Antibody Mutations Against Helicobacter bilis DNA Primase, Step by Step

The target is DNA primase from Helicobacter bilis, and the stretch shown may be one domain of it.

Target sequence: MPTPLTKPLVCYHEKQTNTQGETMIAKERIQEVKDKDLVNVCERLGIELQKNGRNYVAICPFHIENKASFTINTQKNLWYCFGCGEGGDTIKLYMKMKNVNFVKAIDELSILA

Starting antibody Fv, heavy chain then light chain, each numbered sequentially: VH: EVQLVESGGGLVQPGGSLRLSCAASGFSIYDTLIHWVRQAPGKGLEWVASILAMLDITSYADSVKGRFTISADTSKNTAYLQMNSLRAEDTAVYYCARSGRLRDKKTGVPVSYIDYWGQGTLVTVSS VL: DIQMTQSPSSLSASVGDRVTITCRASQSIGDDLAWYQQKPGKAPKLLIYSADNLESGVPSRFSGSRSGTDFTLTISSLQPEDFATYYCQQSYSSRYTFGQGTKVEIK

Structure prediction before any mutation:
């Protein structure tokens, strides 16, 4: 008789799919991508940043304006535009800049230097 | 439904302190710009302070800088205004307000404007 | 700070009148201007954003326009519920400023 199955000690999976066909991504992988430096990602995406104290500012890439209202808090690694009220983390920025969904943004950010 | 409910107003002596609260519902204050705007009796509107909890960014009018502190507790979805070294000229109705996301009707471009105000709470600074 | 000079400070008008209120910015602010209505004992209410966009639920008799740094709120045919105080507000700077207000009174 085979011995009872012992569940492996596995903390997390990198990719899963739910019954609706949506890809479920490991929580740890999501966090690793979120922690990619937003200043560096913005520069790679062609956003011209200016240092403003501890923060960075730019003309927002998501709406037409003639002032720098796009702001990055480097310590929290988050962005917000005071002109349009949009904001988020590195993943949301990438999704908006590339017009891609959450899963594709994580995949592309994972290979971005 | 969006609601902003101010509380904590009252009578206070010059040099005293008071803490106002703004309880928000129907949206998260985490990623919403929250403002305090005051109106002295028979006078116009004066912006006092703003907070964006998401970026931990605050701003203050020169008339209150160094005396007032705006803060947020996102777990309670509540913003606060700590008012110290109060003066007679701080007597006003204090409104809590938020900047909402609206759209330019011709272009579809998102824009941000104060679109909701609370009912206000009266602060009276008098001997 | 950006100063918003509003005129007139008050006006008297009759129901049906065309009312015009102006607001001048001390510098270029593009279209970053809102108009608010405030009735006695009540909080302000957003009427117009981005200089000329009517907020949802605001009657079409209200309109806004810009010429350079001059902004205009127009009420084409004043109604009894329009007697209030009106404020412009610039949102160009994070240090927001309001005009002084215009009180529209019954003649």
């Amino acid at each position: 008789m085979p011995t009872p199955l012992t569940k492996p000690l596995v903390c997390y999976h990198e990719k899963q799919t739910n019954t609706q066909g949506e890809t479920m991504i490991a929580k740890e992988r999501i966090q690793e991508v979120k922690d990619k430096d937003l200043v560096n990602v913005c520069e790679r995406l062609g956003i011209e940043l200016q240092k403003n104290g501890r923060n960075y500012v730019a003309i927002c890439p998501f709406h037409i304006e003639n002032k720098a209202s796009f702001t990055i808090n480097t310590q929290k690694n988050l962005w917000y535009c005071f002109g349009c009220g949009e904001g988020g983390d590195t993943i949301k920025l990438y999704m908006k800049m590339k017009n891609v969904n959450f899963v594709k943004a994580i995949d592309e950010l994972s290979i971005l230097a | 439904e969006v609601q902003l409910v101010e509380s904590g107003g009252g009578l206070v002596q010059p040099g005293g302190s008071l803490r106002l609260s703004c309880a928000a519902s129907g949206f998260s204050i985490y990623d919403t710009l929250i403002h305090w705007v005051r109106q002295a009796p028979g006078k116009g509107l004066e912006w006092v302070a703003s907070i964006l909890a998401m970026l931990d960014i605050t701003s203050y009018a020169d008339s209150v800088k160094g005396r007032f502190t705006i803060s947020a507790d996102t777990s309670k979805n509540t913003a606060y205004l700590q008012m110290n070294s109060l003066r007679a000229e701080d007597t006003a109705v204090y409104y809590c307000a938020r900047s909402g996301r609206l759209r330019d009707k011709k272009t579809g471009v998102p824009v941000s404007y104060i679109d909701y105000w609370g009912q206000g709470t009266l602060v009276t600074v008098s001997s | 700070d950006i100063q918003m000079t509003q005129s007139p400070s008050s006006l008297s008008a009759s129901v049906g009148d065309r009312v015009t209120i102006t607001c001048r910015a001390s510098q270029s602010i593009g279209d970053d201007l809102a108009w608010y209505q405030q009735k006695p004992g009540k909080a302000p209410k957003l009427l117009i954003y981005s200089a000329d966009n009517l907020e949802s639920g605001v009657p079409s008799r209200f309109s806004g326009s810009r010429s350079g740094t001059d902004f205009t709120l127009t009420i084409s045919s004043l109604q009894p519920e329009d007697f209030a105080t009106y404020y412009c507000q610039q949102s160009y700077s994070s240090r927001y400023t309001f005009g002084q207000g215009t009180k529209v009174e019954i003649k």

Every structure here is computed, and every change in binding is a structure prediction model's score of the interface, not a measurement.

Q: Step 1 makes the mutations P110L in heavy-chain CDR-H3 and Y92R in light-chain CDR-L3. How do they compare with the template, meaning the best design so far, here the starting one?

A: Computed binding goes down, so the template stays. Heavy-chain P110 packs against target C84, whereas L110 packs against E86. Light-chain Y92 packs on target K67; R92 still does, and adds hydrogen bonds to N66 and K67. Heavy-chain R101 also gains a salt bridge with E86. Extra contacts don't rescue the score, perhaps because R92 and K67 are both positive.

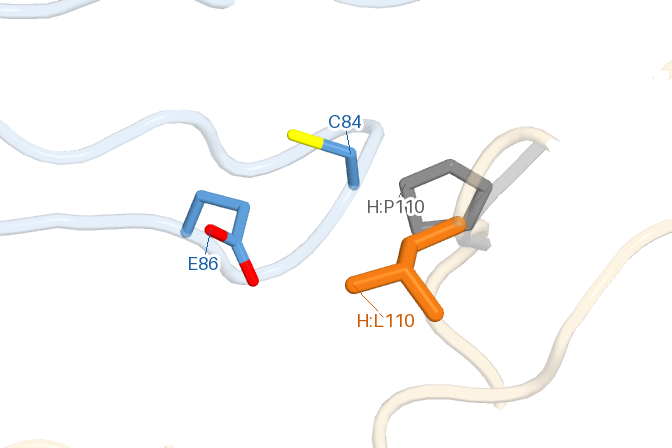
Heavy-chain P110L near target C84 and E86, with the old side chain gray, the new one orange and the target's residues blue. Dashes in these pictures mark polar contacts in a single prediction; only those that persist from model to model count as bonds in the text.

Q: Step 2 pairs heavy-chain D31L, in CDR-H1, with light-chain Y92S. What happens to the modelled interface?

A: It deteriorates sharply, and the template is kept. Heavy-chain D31 only grazes target Y80. In the variant the whole binder sits differently, with L31 against G46 and M97, while light-chain S92 has no steady contact. Serine lacks the aromatic ring that Y92 sets against K67, which may contribute.

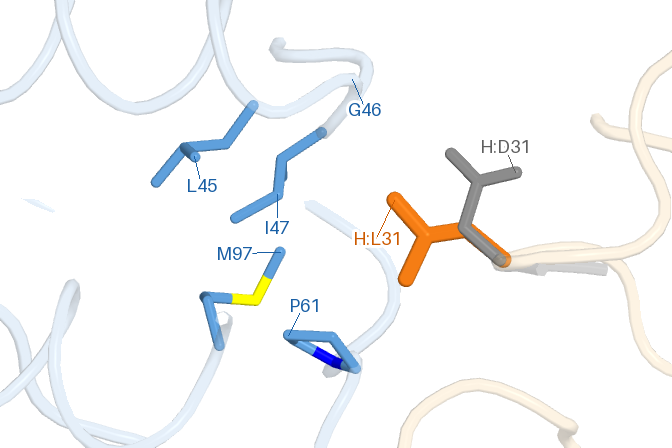
Heavy-chain D31L near target L45, G46, I47, P61 and M97, with the old binder laid onto the new pose.

Q: Step 3 changes two neighbors in heavy-chain CDR-H2, L52V and A53M, along with light-chain Y92A. Is the result superior or inferior?

A: Far inferior by the score; nothing is carried forward. In the template, heavy-chain L52 packs on target Y80 and F82, A53 makes a backbone hydrogen bond to K76, and light-chain Y92 covers K67. The model settles on no reliable placement for the replacements. One possible reason is size: V52 and A92 are smaller than what they replace, and M53 is larger.

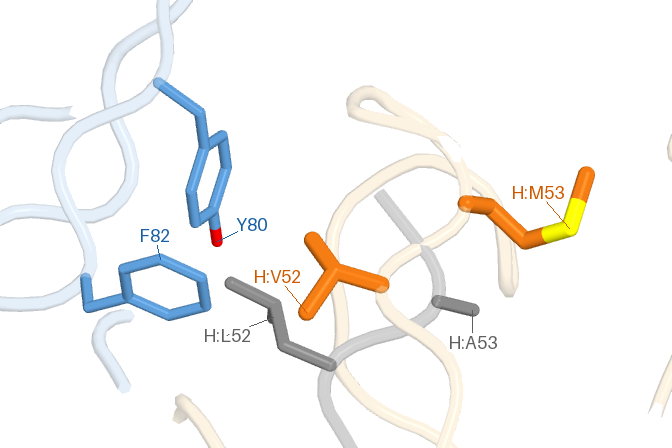
Heavy-chain L52V and A53M near target Y80 and F82.

Q: Step 4 combines three heavy-chain mutations: L55E in CDR-H2, and P110V and V111T in CDR-H3. Which way does computed binding go?

A: Steeply down, leaving the template unchanged. Heavy-chain L55 packs on target T71, N73, L78, W79 and Y80, and its backbone hydrogen-bonds to N73. P110 packs on C84, and V111 lightly touches G83 and C84. None of the new residues is placed with confidence. A negative charge at 55 probably suits those greasy and aromatic neighbors poorly, though the three mutations can't be separated.

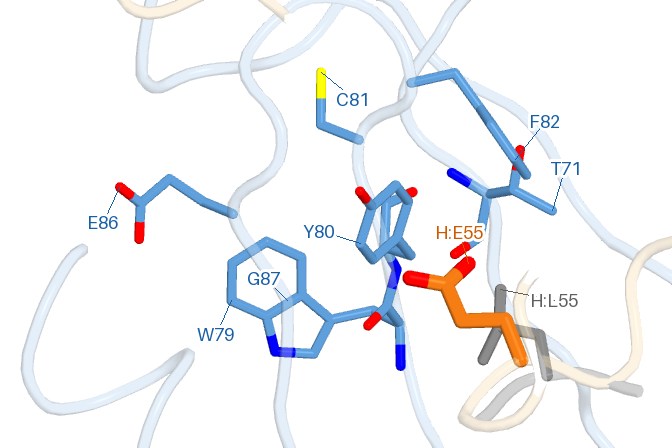
Heavy-chain L55E near target T71, W79, Y80, C81, F82, E86 and G87, with the variant laid onto the earlier pose.

Q: Step 5 puts positive charges at two heavy-chain positions, L33K in CDR-H1 and L52R in CDR-H2. Does the interface improve?

A: No, it becomes much worse by the score, and the template holds. Heavy-chain L33 packs on target F82, and L52 on Y80 and F82. Neither K33 nor R52 has a dependable modelled position. Swapping greasy side chains for charged ones beside these aromatic rings is a likely cost.

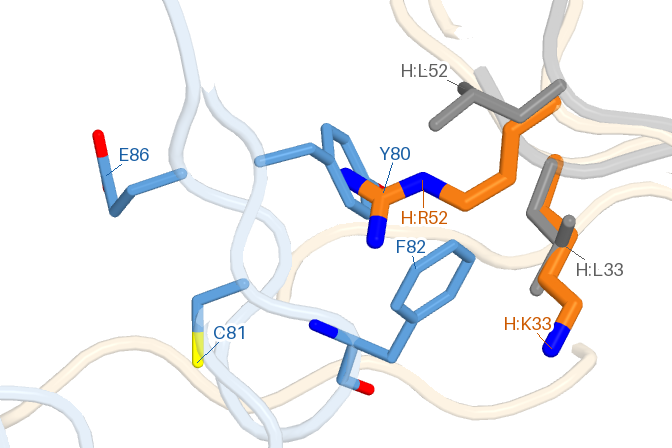
Heavy-chain L52R and L33K near target Y80, C81, F82 and E86, with the variant laid onto the earlier pose.

Q: Step 6 introduces two aromatic residues in the heavy chain, L33F in CDR-H1 and S112Y in CDR-H3. How does the variant score?

A: Far below the template, which therefore remains. Heavy-chain S112 packs on target C84 and shares a backbone-to-backbone hydrogen bond with G83, while L33 packs on F82. The model can't place F33 or Y112 firmly. Tyrosine is much bulkier than serine, so crowding near G83 and C84 is plausible.

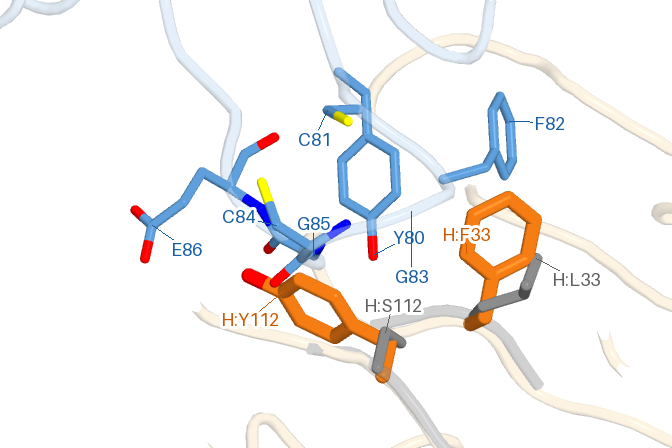
Heavy-chain S112Y and L33F near target Y80, C81, F82, G83, C84, G85 and E86, with the variant laid onto the earlier pose.

Q: Step 7 makes three heavy-chain mutations: L52I in CDR-H2, and R101K and V109Y in CDR-H3. What do they do together?

A: Computed binding goes up, and all three join the template. Heavy-chain I52 keeps the packing on target Y80 and F82. R101 packs on G85 and hydrogen-bonds to its backbone; K101 keeps the packing and forms a salt bridge with E86. Y109 reaches I64 as well as H63, which V109 already touched. There are losses too: the backbone hydrogen bonds from A53 and M54 to K76, and I57's packing on F82. The larger, aromatic Y109 may help offset them, but the credit is shared.

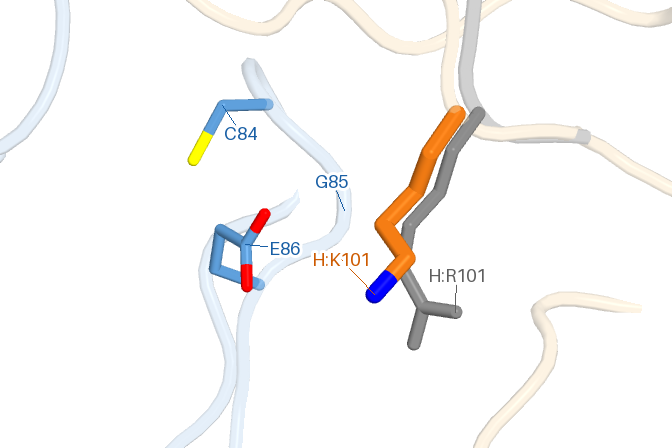
Heavy-chain R101K near target C84, G85 and E86.

Q: Step 8 tests heavy-chain D56E, in CDR-H2, with light-chain S91V and Y92I, both in CDR-L3. Better or worse than the new template?

A: Worse by the score, so the mutations are dropped. Heavy-chain D56 hardly meets target K76, whereas E56 packs on it and forms a salt bridge. Light-chain I92 still packs on K67, but V91 loses the slight touch S91 had there, and the salt bridge from light-chain D32 to K67 disappears. Losing that charge pair may outweigh gaining the one at K76.

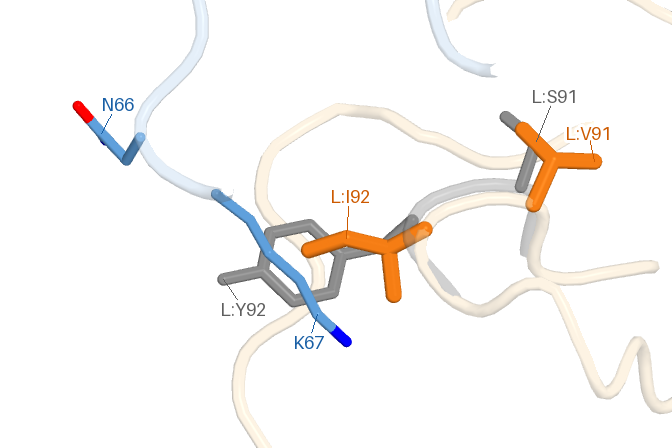
Light-chain Y92I and S91V near target N66 and K67.

Q: Step 9 joins heavy-chain S112R with light-chain Y92A. Where does computed binding move?

A: It falls a long way, and the template stands. Heavy-chain S112 has its backbone bond to target G83 and its packing on C84; light-chain Y92 packs on K67. Neither replacement gets a trustworthy placement. Arginine is far larger than serine, which could again mean crowding at 112.

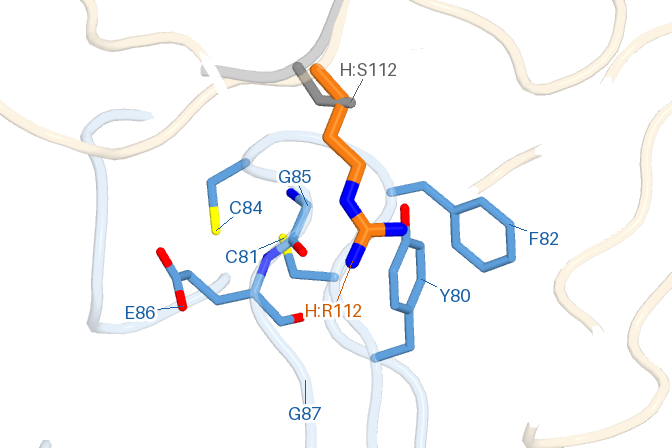
Heavy-chain S112R near target Y80, C81, F82, C84, G85, E86 and G87, with the variant laid onto the earlier pose.

Q: Step 10 makes heavy-chain P110M and light-chain S91Y. What does the score say?

A: The variant is heavily inferior and isn't adopted. Heavy-chain P110 packs on target C84, and light-chain S91 only brushes K67. With no clear position for M110 or Y91, the contacts don't explain the size of the drop.

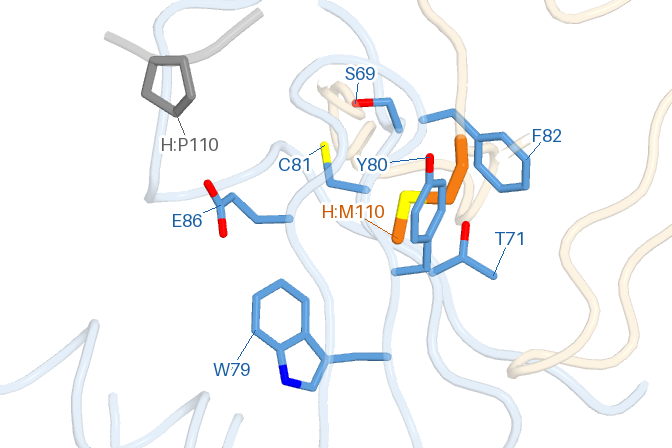
Heavy-chain P110M near target S69, T71, W79, Y80, C81, F82 and E86, with the variant laid onto the earlier pose.

Q: Step 11 changes heavy-chain I57Y in CDR-H2 and K101Y in CDR-H3, plus light-chain D32L in CDR-L1. How does the interface respond?

A: It deteriorates badly, and the template is retained. Heavy-chain K101 has its salt bridge with target E86, light-chain D32 has one with K67, and heavy-chain I57 lightly touches N55, T71 and F82. The new residues aren't confidently placed. Neither Y101 nor L32 carries a charge, so both salt bridges are necessarily lost, a probable part of the fall.

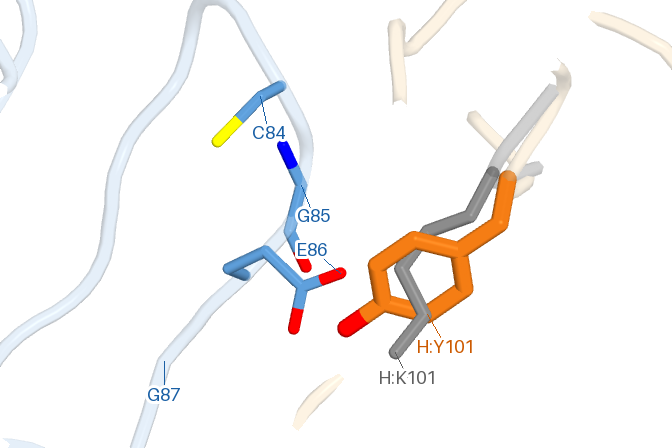
Heavy-chain K101Y near target C84, G85, E86 and G87, with the variant laid onto the earlier pose.

Q: Step 12 makes heavy-chain M54L, in CDR-H2, and P110T, in CDR-H3. Do they change the ranking?

A: Yes, the modelled interface improves, and both enter the template. Heavy-chain L54 packs on target L78, Y80 and G87 just as M54 did, and the backbones of A53 and L54 now hydrogen-bond to K76. T110 gives up the packing on C84 for faint touches on H63, C84 and E86, while heavy-chain T107 gains packing on I64. Leucine probably suits 54 because it stays greasy at a similar size; the effect of T110 alone is unknown.

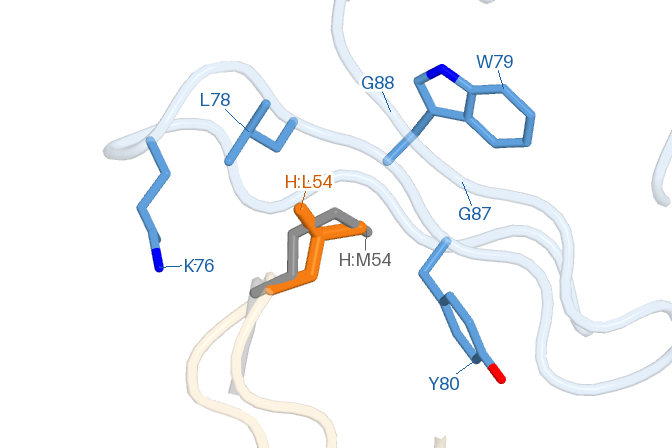
Heavy-chain M54L near target K76, L78, W79, Y80, G87 and G88.

Q: Step 13 enlarges three side chains: heavy-chain L54F and V111L, and light-chain S91F. What follows?

A: A large drop in computed binding, with no change to the template. Heavy-chain L54 packs on target L78, Y80 and G87 and bonds to K76 through its backbone; V111 and light-chain S91 make only light contacts. The model finds no convincing placement for the three new residues. Added bulk may be the common problem.

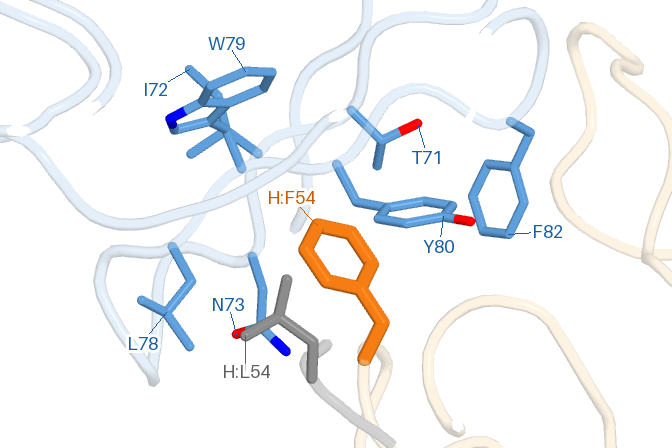
Heavy-chain L54F near target T71, I72, N73, L78, W79, Y80 and F82.

Q: Step 14 sets heavy-chain L33F, in CDR-H1, beside Y109H, in CDR-H3. Is this superior to the template?

A: It is far inferior by the score, and the template carries on. Yet heavy-chain F33 packs on target Y80 as well as F82, H109 keeps Y109's packing on H63 and I64, and light-chain S94 gains F82. The one listed loss is heavy-chain I52's packing on F82. These contacts don't account for so large a fall.

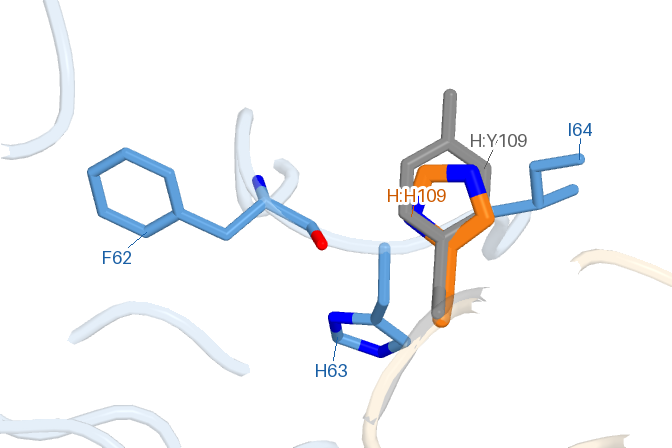
Heavy-chain Y109H near target F62, H63 and I64.

Q: Step 15 combines heavy-chain L54Y and D56E, both in CDR-H2, with light-chain D32F. How does it fare?

A: Much worse than the template by the score, so none is kept. Heavy-chain L54 loses its settled packing on target L78, Y80 and G87, and the model places none of the new residues reliably. Light-chain F32 can't form the salt bridge that D32 makes with K67, one likely contributor.

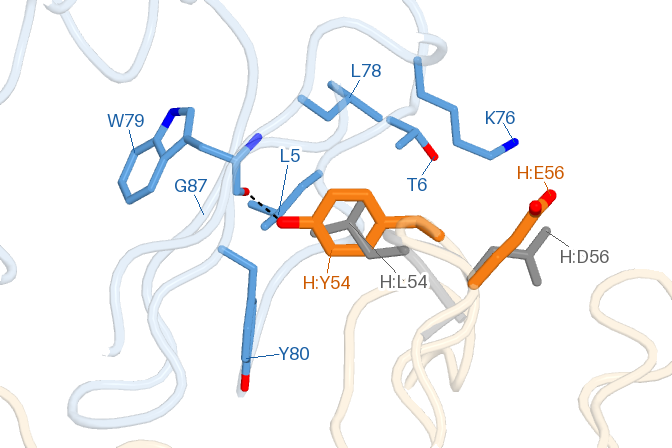
Heavy-chain L54Y and D56E near target L5, T6, K76, L78, W79, Y80 and G87.

The best design overall is the template from step 12, scored far above the start, with heavy-chain L52I, M54L, R101K, V109Y and P110T.

Final design, heavy chain then light chain: VH: EVQLVESGGGLVQPGGSLRLSCAASGFSIYDTLIHWVRQAPGKGLEWVASIIALLDITSYADSVKGRFTISADTSKNTAYLQMNSLRAEDTAVYYCARSGKLRDKKTGYTVSYIDYWGQGTLVTVSS VL: DIQMTQSPSSLSASVGDRVTITCRASQSIGDDLAWYQQKPGKAPKLLIYSADNLESGVPSRFSGSRSGTDFTLTISSLQPEDFATYYCQQSYSSRYTFGQGTKVEIK

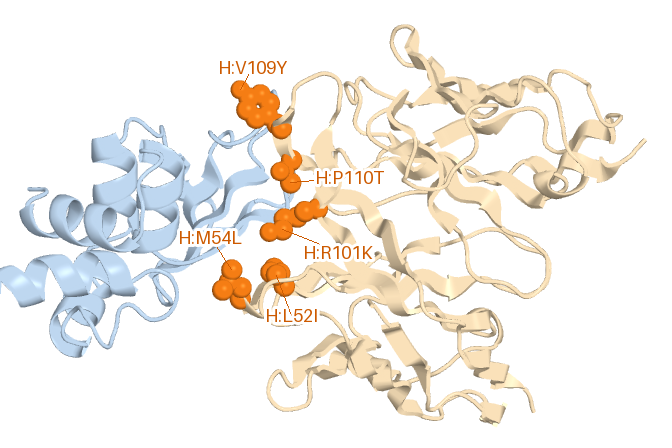
The whole final complex, with the target pale blue, the binder pale orange, and the side chains that differ from the start as orange spheres.

What does this target want from a binder? The predictions favor medium-sized greasy side chains in the heavy chain at 33, 52, 54 and 55, facing target F82, Y80, L78 and W79. Leucine or isoleucine serves at 52, and leucine at 54; charge at 33, 52 or 55, and aromatic rings at 33 or 54, appear only in variants that score far worse. At heavy-chain 101 they favor a positive residue near E86, with lysine in the best design, although target K92 is a like charge close by. Tyrosine at 109 suits H63 and I64, and small serine at 112 suits G83 and C84. Position 110 accepts threonine, while leucine, valine and methionine there occur only in losing combinations. In the light chain, the predictions favor keeping D32 for its charge and Y92 for its ring, both at K67. Most of these mutations were tested together, so the lessons about single positions remain tentative. A longer list of contacts doesn't guarantee a better score.